# Mutating a nanobody against a bacterial Rieske domain-containing protein

Target, a bacterial Rieske domain-containing protein: MTGPQFAAPLDVLVEGTATAVTVDGVDVALVREGDAVYAIRDECSHAAIPLSEGEVEGCEIECWLHGSRFDARTGKPLNLPATEAVPTYPTTITDGRVLVDVSAPTRS

Starting nanobody, numbered sequentially along the chain: QVQLQESGGGLVQPGGSLRLSCAASGSNVIIYFMGWYRQVPGKERELVATIDRKGRINFADSARGRFTISRGNAKNTVYLQMNNLKPEDTAVYYCWSLFRLDGTYDTWGQGTQVTVSS

A model of the two together, with the target as the first chain:
Amino acid sequence: MTGPQFAAPLDVLVEGTATAVTVDGVDVALVREGDAVYAIRDECSHAAIPLSEGEVEGCEIECWLHGSRFDARTGKPLNLPATEAVPTYPTTITDGRVLVDVSAPTRS
Amino acid sequence: QVQLQESGGGLVQPGGSLRLSCAASGSNVIIYFMGWYRQVPGKERELVATIDRKGRINFADSARGRFTISRGNAKNTVYLQMNNLKPEDTAVYYCWSLFRLDGTYDTWGQGTQVTVSS
Repeated sequence: MTGPQFAAPLDVLVEGTATAVTVDGVDVALVREGDAVYAIRDECSHAAIPLSEGEVEGCEIECWLHGSRFDARTGKPLNLPATEAVPTYPTTITDGRVLVDVSAPTRS
Repeated sequence: QVQLQESGGGLVQPGGSLRLSCAASGSNVIIYFMGWYRQVPGKERELVATIDRKGRINFADSARGRFTISRGNAKNTVYLQMNNLKPEDTAVYYCWSLFRLDGTYDTWGQGTQVTVSS
């Protein structure tokens, strides 16, 4: 299915914590910063582990295995050893519900 | 599909306590969150507390310090312990769950009335 699909209510997303959900068969980590929500593929580009298990500060997620941080807004790695971006997805918020469009990944 | 069955509501005096329970049933689902919302007539339903798969807990400010949320060992049951109840806590309390089937969905219980009478 194309287009935005329901991922989670906004009010259950806590700053400083990534939330793992699945949208249309794609595992997604949701990161909340204020009233903004970012959606990033829930798998580190360097290792096959969920990014949602990592520490979050602002819009940055740290992969717990090797310590690479990723900008959840863009998917870009901020430090080694990761060198490849992780896909991110457009989000919208309607009536307090977060929707994610996994069919339209952003380019790294 | 997930179905939620609530229990534990009722009438209590101010300062009293109640424990709500909610049991989730369904096959081939992964439950991401369970929790409680409440609704006072004429107002929007508001978050009270949630617990996720990893045991991380979130409370609304109005509940922090007075309520606790826990998960039973059966994994599909959640409890809301409400202490030091005030008349302002009078509402219909709804169990809520976010779950995965072929996509992500949420569902609500039927609601249980909590009345705190002075």

All structures and outcomes here are computed predictions, and none was tested by experiment.

## 1. D to E at position 106

D to E at position 106 was a predicted improvement over the starting nanobody. This CDR3 residue still lay against target F6 and formed a salt bridge with R97. Elsewhere in the loop, L98 reached target P9, R100 paired with D27, and D102 made a backbone hydrogen bond with G25. The longer acid may have let CDR3 settle more closely. This mutant became the reference.

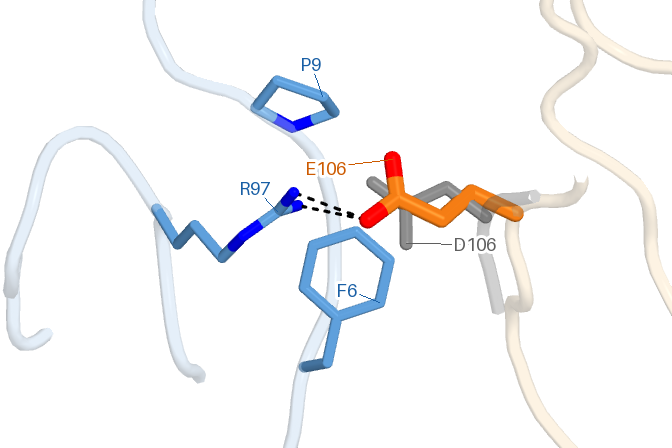
D to E at position 106 near target F6, P9 and R97, with the old side chain gray, the new one orange and target residues blue. Here and below, any dashes link polar atoms that lie close in one sampled model; the text goes by what most predictions agree on, which may be fewer bonds.

## 2. F to W at position 33

Once F to W at position 33 was introduced, the nanobody became a much weaker predicted binder. In CDR1, F33 had rested on target V12 and T19. The mutant had no reliable pose, perhaps because the larger ring did not fit, and was dropped.

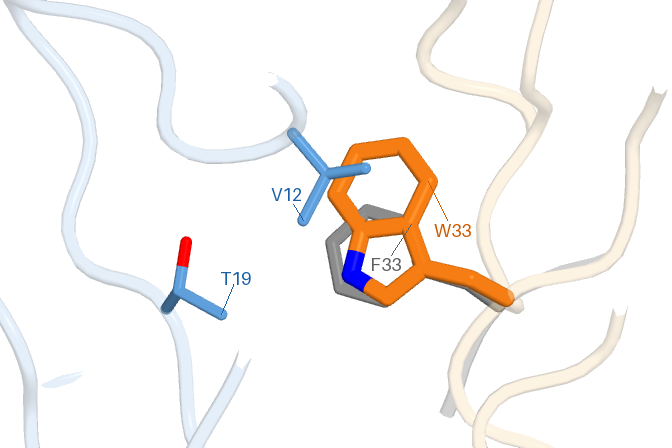
F to W at position 33, with target V12 and T19.

## 3. F to L at position 33, N to Y at position 58, R to V at position 100

The modelled interface after these mutations was plausibly less stable. L33 kept target V12 but lost T19, and Y58 in CDR2 retained the contact with V14. V100 still touched target T22 but could neither hydrogen-bond to it nor pair with D27. New contacts from binder L47 and R56 evidently did not compensate. No single mutation could be blamed, and the reference stood.

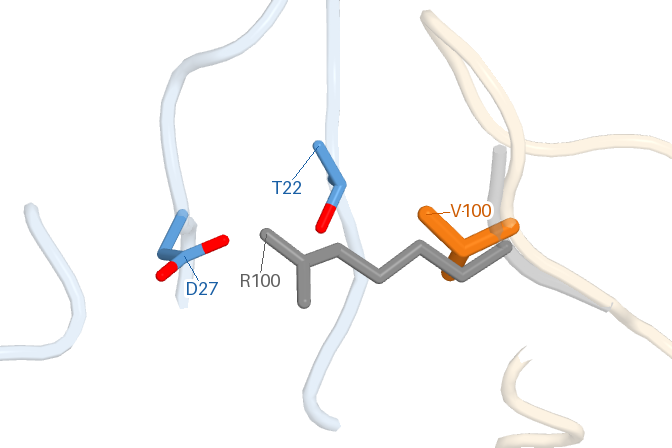
R to V at position 100, with target T22 and D27.

## 4. Y to E at position 105

Y to E at position 105 was a predicted impairment and was set aside. Both side chains only grazed target F6 from CDR3, so the contacts did not explain the decline.

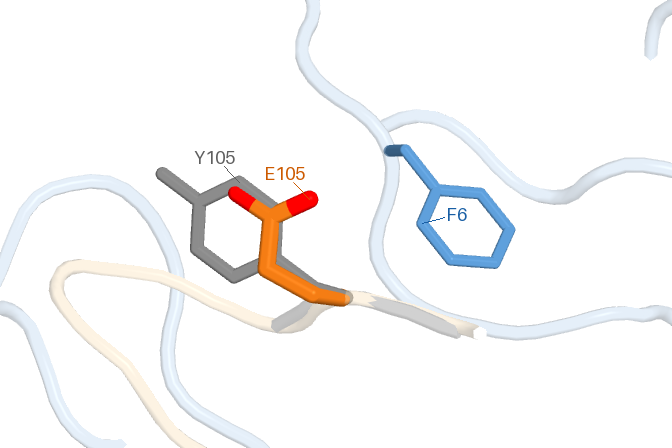
Y to E at position 105, with target F6.

## 5. D to R at position 102

With D to R at position 102, the nanobody was predicted to bind more tightly. D102 had offered only its backbone hydrogen bond to target G25. Arginine kept this, lay against D24 and G25, and engaged D24 through both a salt bridge and a hydrogen bond to its backbone. A positive charge probably suited this acidic loop better. The mutant became the reference.

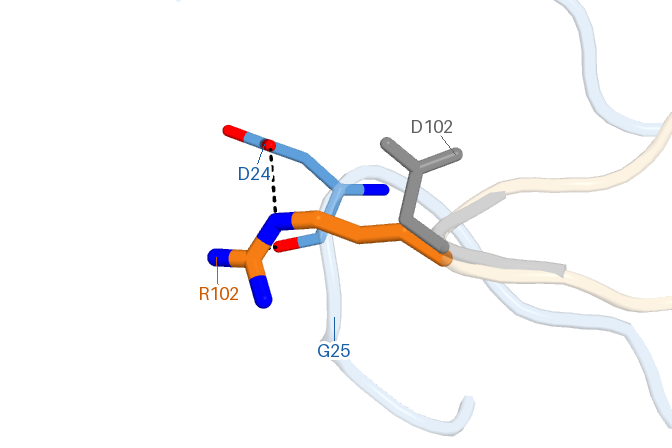
D to R at position 102, with target D24 and G25.

## 6. K to R at position 54, T to S at position 104, Y to E at position 105

After these mutations, the computed interface was plausibly more stable. In CDR2, K54 had only brushed target E53, whereas R54 rested on it and hydrogen-bonded to its backbone. In CDR3, S104 preserved threonine's contacts with target A7 and T22 and added a hydrogen bond to the A7 backbone. E105 made no lasting contact. Binder N58 also gained a hydrogen bond to the target D11 backbone, while L98 lost P9.

All three mutations entered the reference. Since E105 had been unfavorable alone, the gain plausibly came from the others, though neither was tested separately.

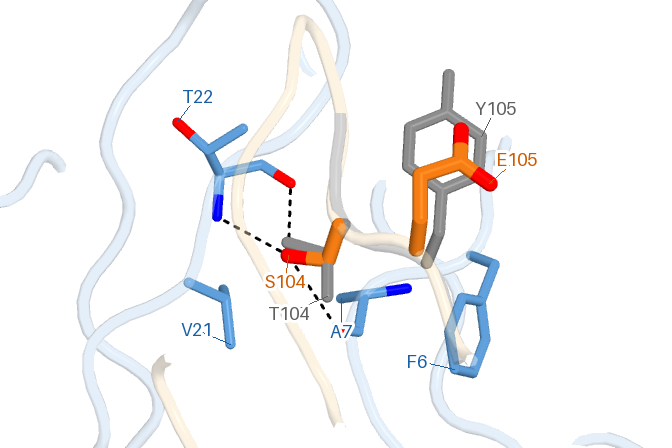
T to S at position 104 and Y to E at position 105, with target F6, A7, V21 and T22.

## 7. T to V at position 50, R to P at position 56, L to I at position 98

Together, these mutations were a large predicted impairment. V50 in CDR2 sat more firmly on target V12, and I98 kept F6 while trading A8 for P9. Proline gave up R56's contact with target T17 and its hydrogen bond to the A18 backbone, and nearby R54 lost its bond to target E53. A disturbed CDR2 was a possible cause, but was not isolated. None of the mutations was kept.

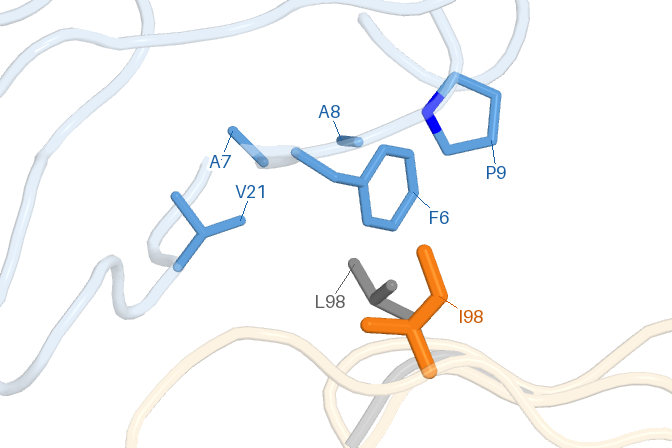
L to I at position 98, with target F6, A8 and P9.

## 8. F to Y at position 33

Once F to Y at position 33 was introduced, predicted binding became much weaker. Tyrosine hydrogen-bonded to target T19 but left V12, while binder N58 lost its bond to target D11 and S104 loosened against A7. Accommodating the hydroxyl may have shifted the nanobody, costing more than the new bond returned. F33 stayed.

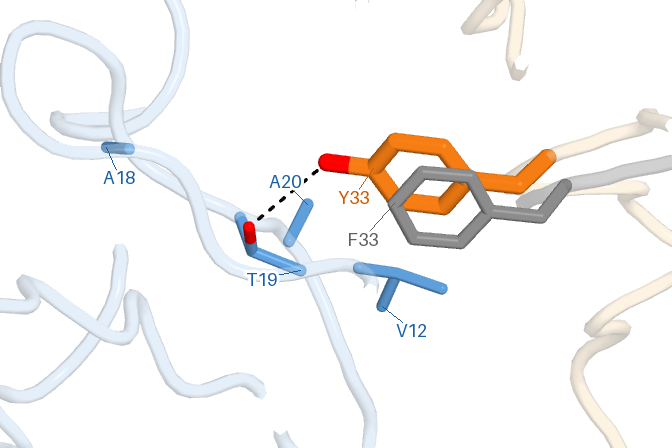
F to Y at position 33, with target V12 and T19.

## 9. I to T at position 57

The modelled interface after I to T at position 57 was plausibly as stable as before. Neither side chain at this CDR2 position touched the target consistently, which probably explained the tolerance. The reference kept isoleucine.

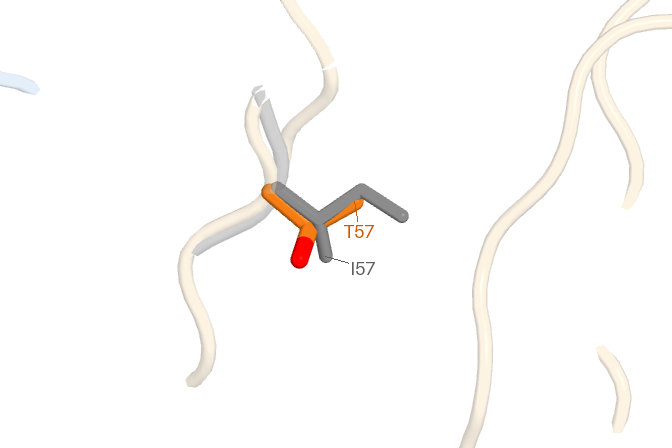
I to T at position 57, with no target residue close enough to be drawn.

## 10. S to D at position 104

S to D at position 104 was a severe predicted impairment, leaving no dependable pose. Serine had hydrogen-bonded to the backbones of target A7 and T22. Aspartate cannot donate hydrogen bonds as a hydroxyl does, and its charge was probably costly to bury there. S104 stayed.

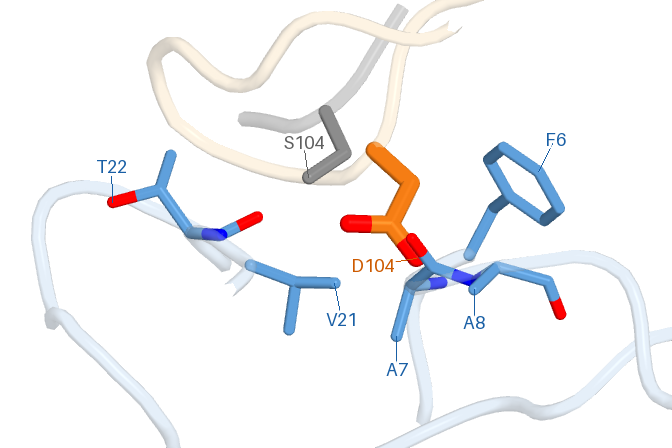
S to D at position 104, laid onto the earlier design's pose, with target A7 and T22.

## 11. L to A at position 98

With L to A at position 98, the nanobody became a far weaker predicted binder and could not be placed with confidence. Leucine had covered target F6 and A8, and a lone methyl group probably left a gap over this hydrophobic patch. The mutant was discarded.

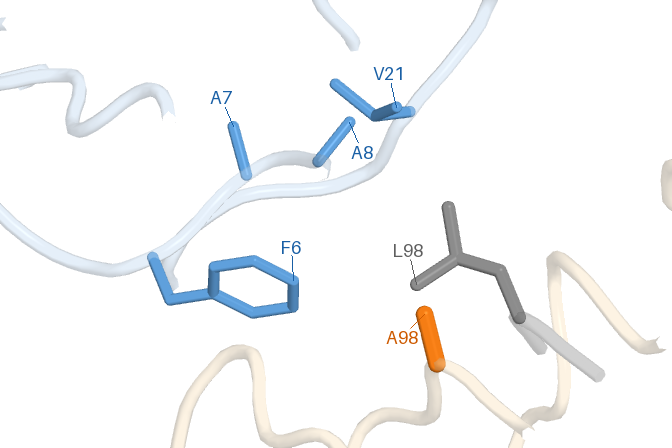
L to A at position 98, with target F6 and A8.

## 12. R to T at position 100

After R to T at position 100, the computed interface was plausibly much less stable. Threonine still touched target T22, but arginine's hydrogen bond to it and salt bridge with D27 disappeared. Neighboring R102 also lost a backbone bond to target D24, suggesting that R100 helped hold the loop in place. Arginine was retained.

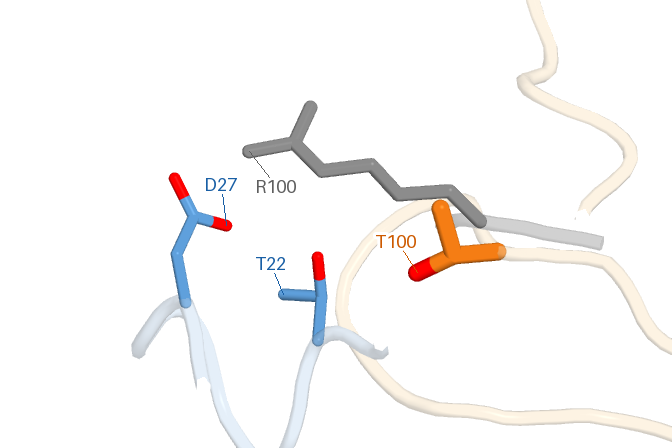
R to T at position 100, with target T22 and D27.

## 13. R to P at position 102

R to P at position 102 was a major predicted impairment. The backbone hydrogen bonds with target D24 and G25 survived, but the close side-chain contacts and the D24 salt bridge did not. Arginine's side chain thus seemed important, although proline's rigidity may also have contributed. The reference was unchanged.

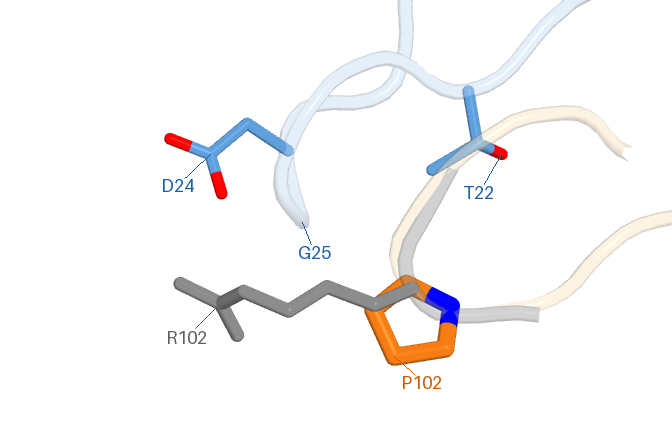
R to P at position 102, with target D24 and G25.

## 14. E to S at position 106

Once E to S at position 106 was introduced, the nanobody was expected to bind more weakly. Short, neutral serine lost the salt bridge with target R97 and scarcely reached F6. Binder R100 also lost its hydrogen bond to target T22, and new bonds from R54 and R102 apparently did not make up the difference. E106 stayed.

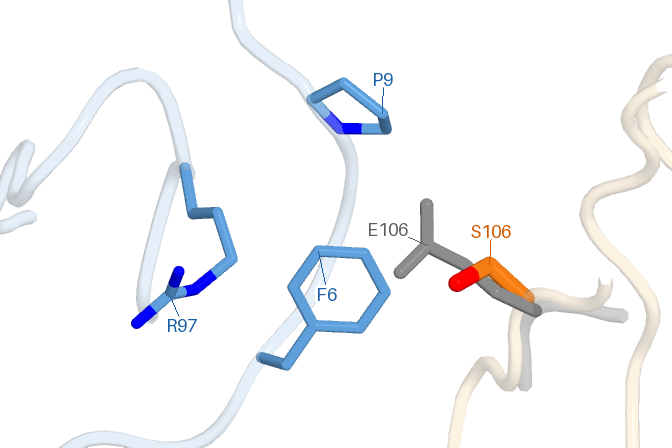
E to S at position 106, with target F6 and R97.

## 15. Y to F at position 32, G to Y at position 103, E to G at position 106

The predicted interface after these mutations was plausibly far less stable, and no credible pose emerged. In CDR1, Y32 had lain on target A20 and V21. G103 had skirted target T22, V23 and D24, where a ring might crowd the loop, and glycine at 106 removed the acid that paired with R97. The effects could not be separated, and all three were dropped.

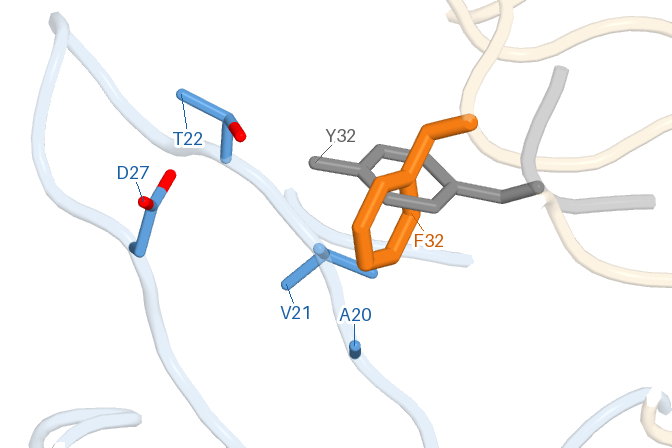
Y to F at position 32, with target A20 and V21.

## 16. W to L at position 96

W to L at position 96 was a large predicted impairment, with no trustworthy pose. At the base of CDR3, tryptophan had spanned target P9 and V12. Leucine, although hydrophobic, was probably too small to replace that broad ring. W96 stayed.

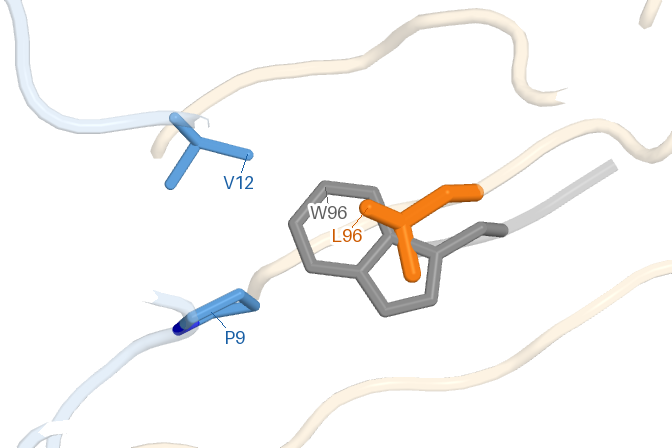
W to L at position 96, with target P9 and V12.

## 17. R to E at position 100

With R to E at position 100, the nanobody became a weaker predicted binder. Glutamate only grazed target T22 and lost the D27 salt bridge, while binder Y32, R54 and R102 each gave up a contact. Reversing the charge cost less than threonine had, so charge alone seemed an incomplete explanation. A new contact between binder L98 and target P9 may have softened the loss. The reference stood.

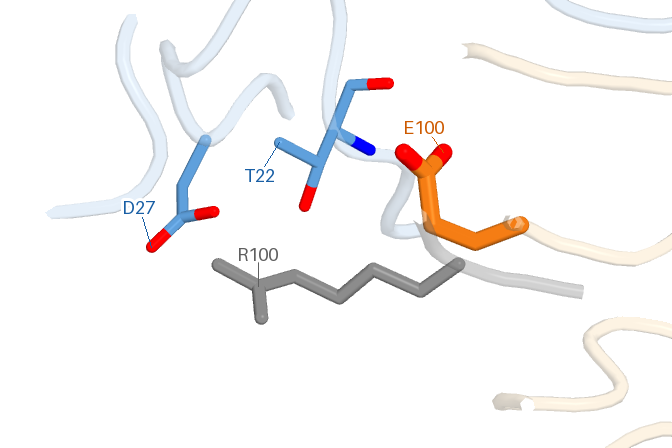
R to E at position 100, with target T22 and D27.

## The final design and what the target favors

The best design overall was the sixth mutant: QVQLQESGGGLVQPGGSLRLSCAASGSNVIIYFMGWYRQVPGKERELVATIDRRGRINFADSARGRFTISRGNAKNTVYLQMNNLKPEDTAVYYCWSLFRLRGSEETWGQGTQVTVSS

It carried K to R at position 54, D to R at position 102, T to S at position 104, Y to E at position 105 and D to E at position 106. Its interface was confidently modelled and predicted to be far better than the starting one.

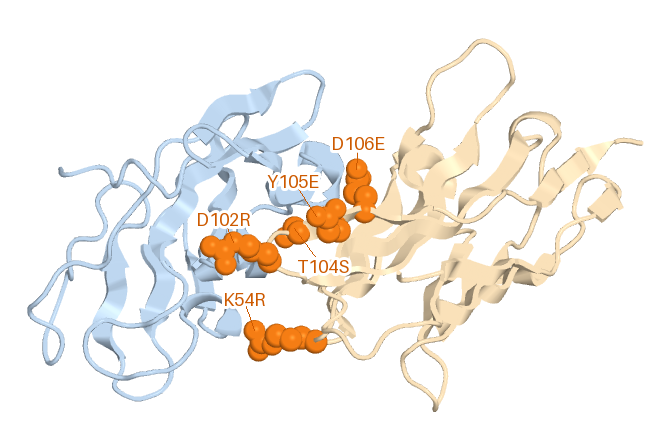
The final complex, with the target pale blue, the binder pale orange and side chains that differ from the start as orange spheres.

The predictions favored a closely fitted hydrophobic center, with binder F33 on target V12 and T19, W96 on P9 and V12, and L98 on F6 and A8. Around it, they favored long side chains of complementary charge: binder R100 for target D27, R102 for D24 and E106 for R97. Position 104 suited a small hydroxyl-bearing residue able to bond to the target backbone. Binder Y32, Y37, L47, R54, R56 and N58 completed the interface, though none was mutated alone.

The predictions argued against enlarging the ring at 33 or giving it a hydroxyl, shrinking 96 or 98, placing an acid at 104, and removing the charged partners at 100, 102 and 106.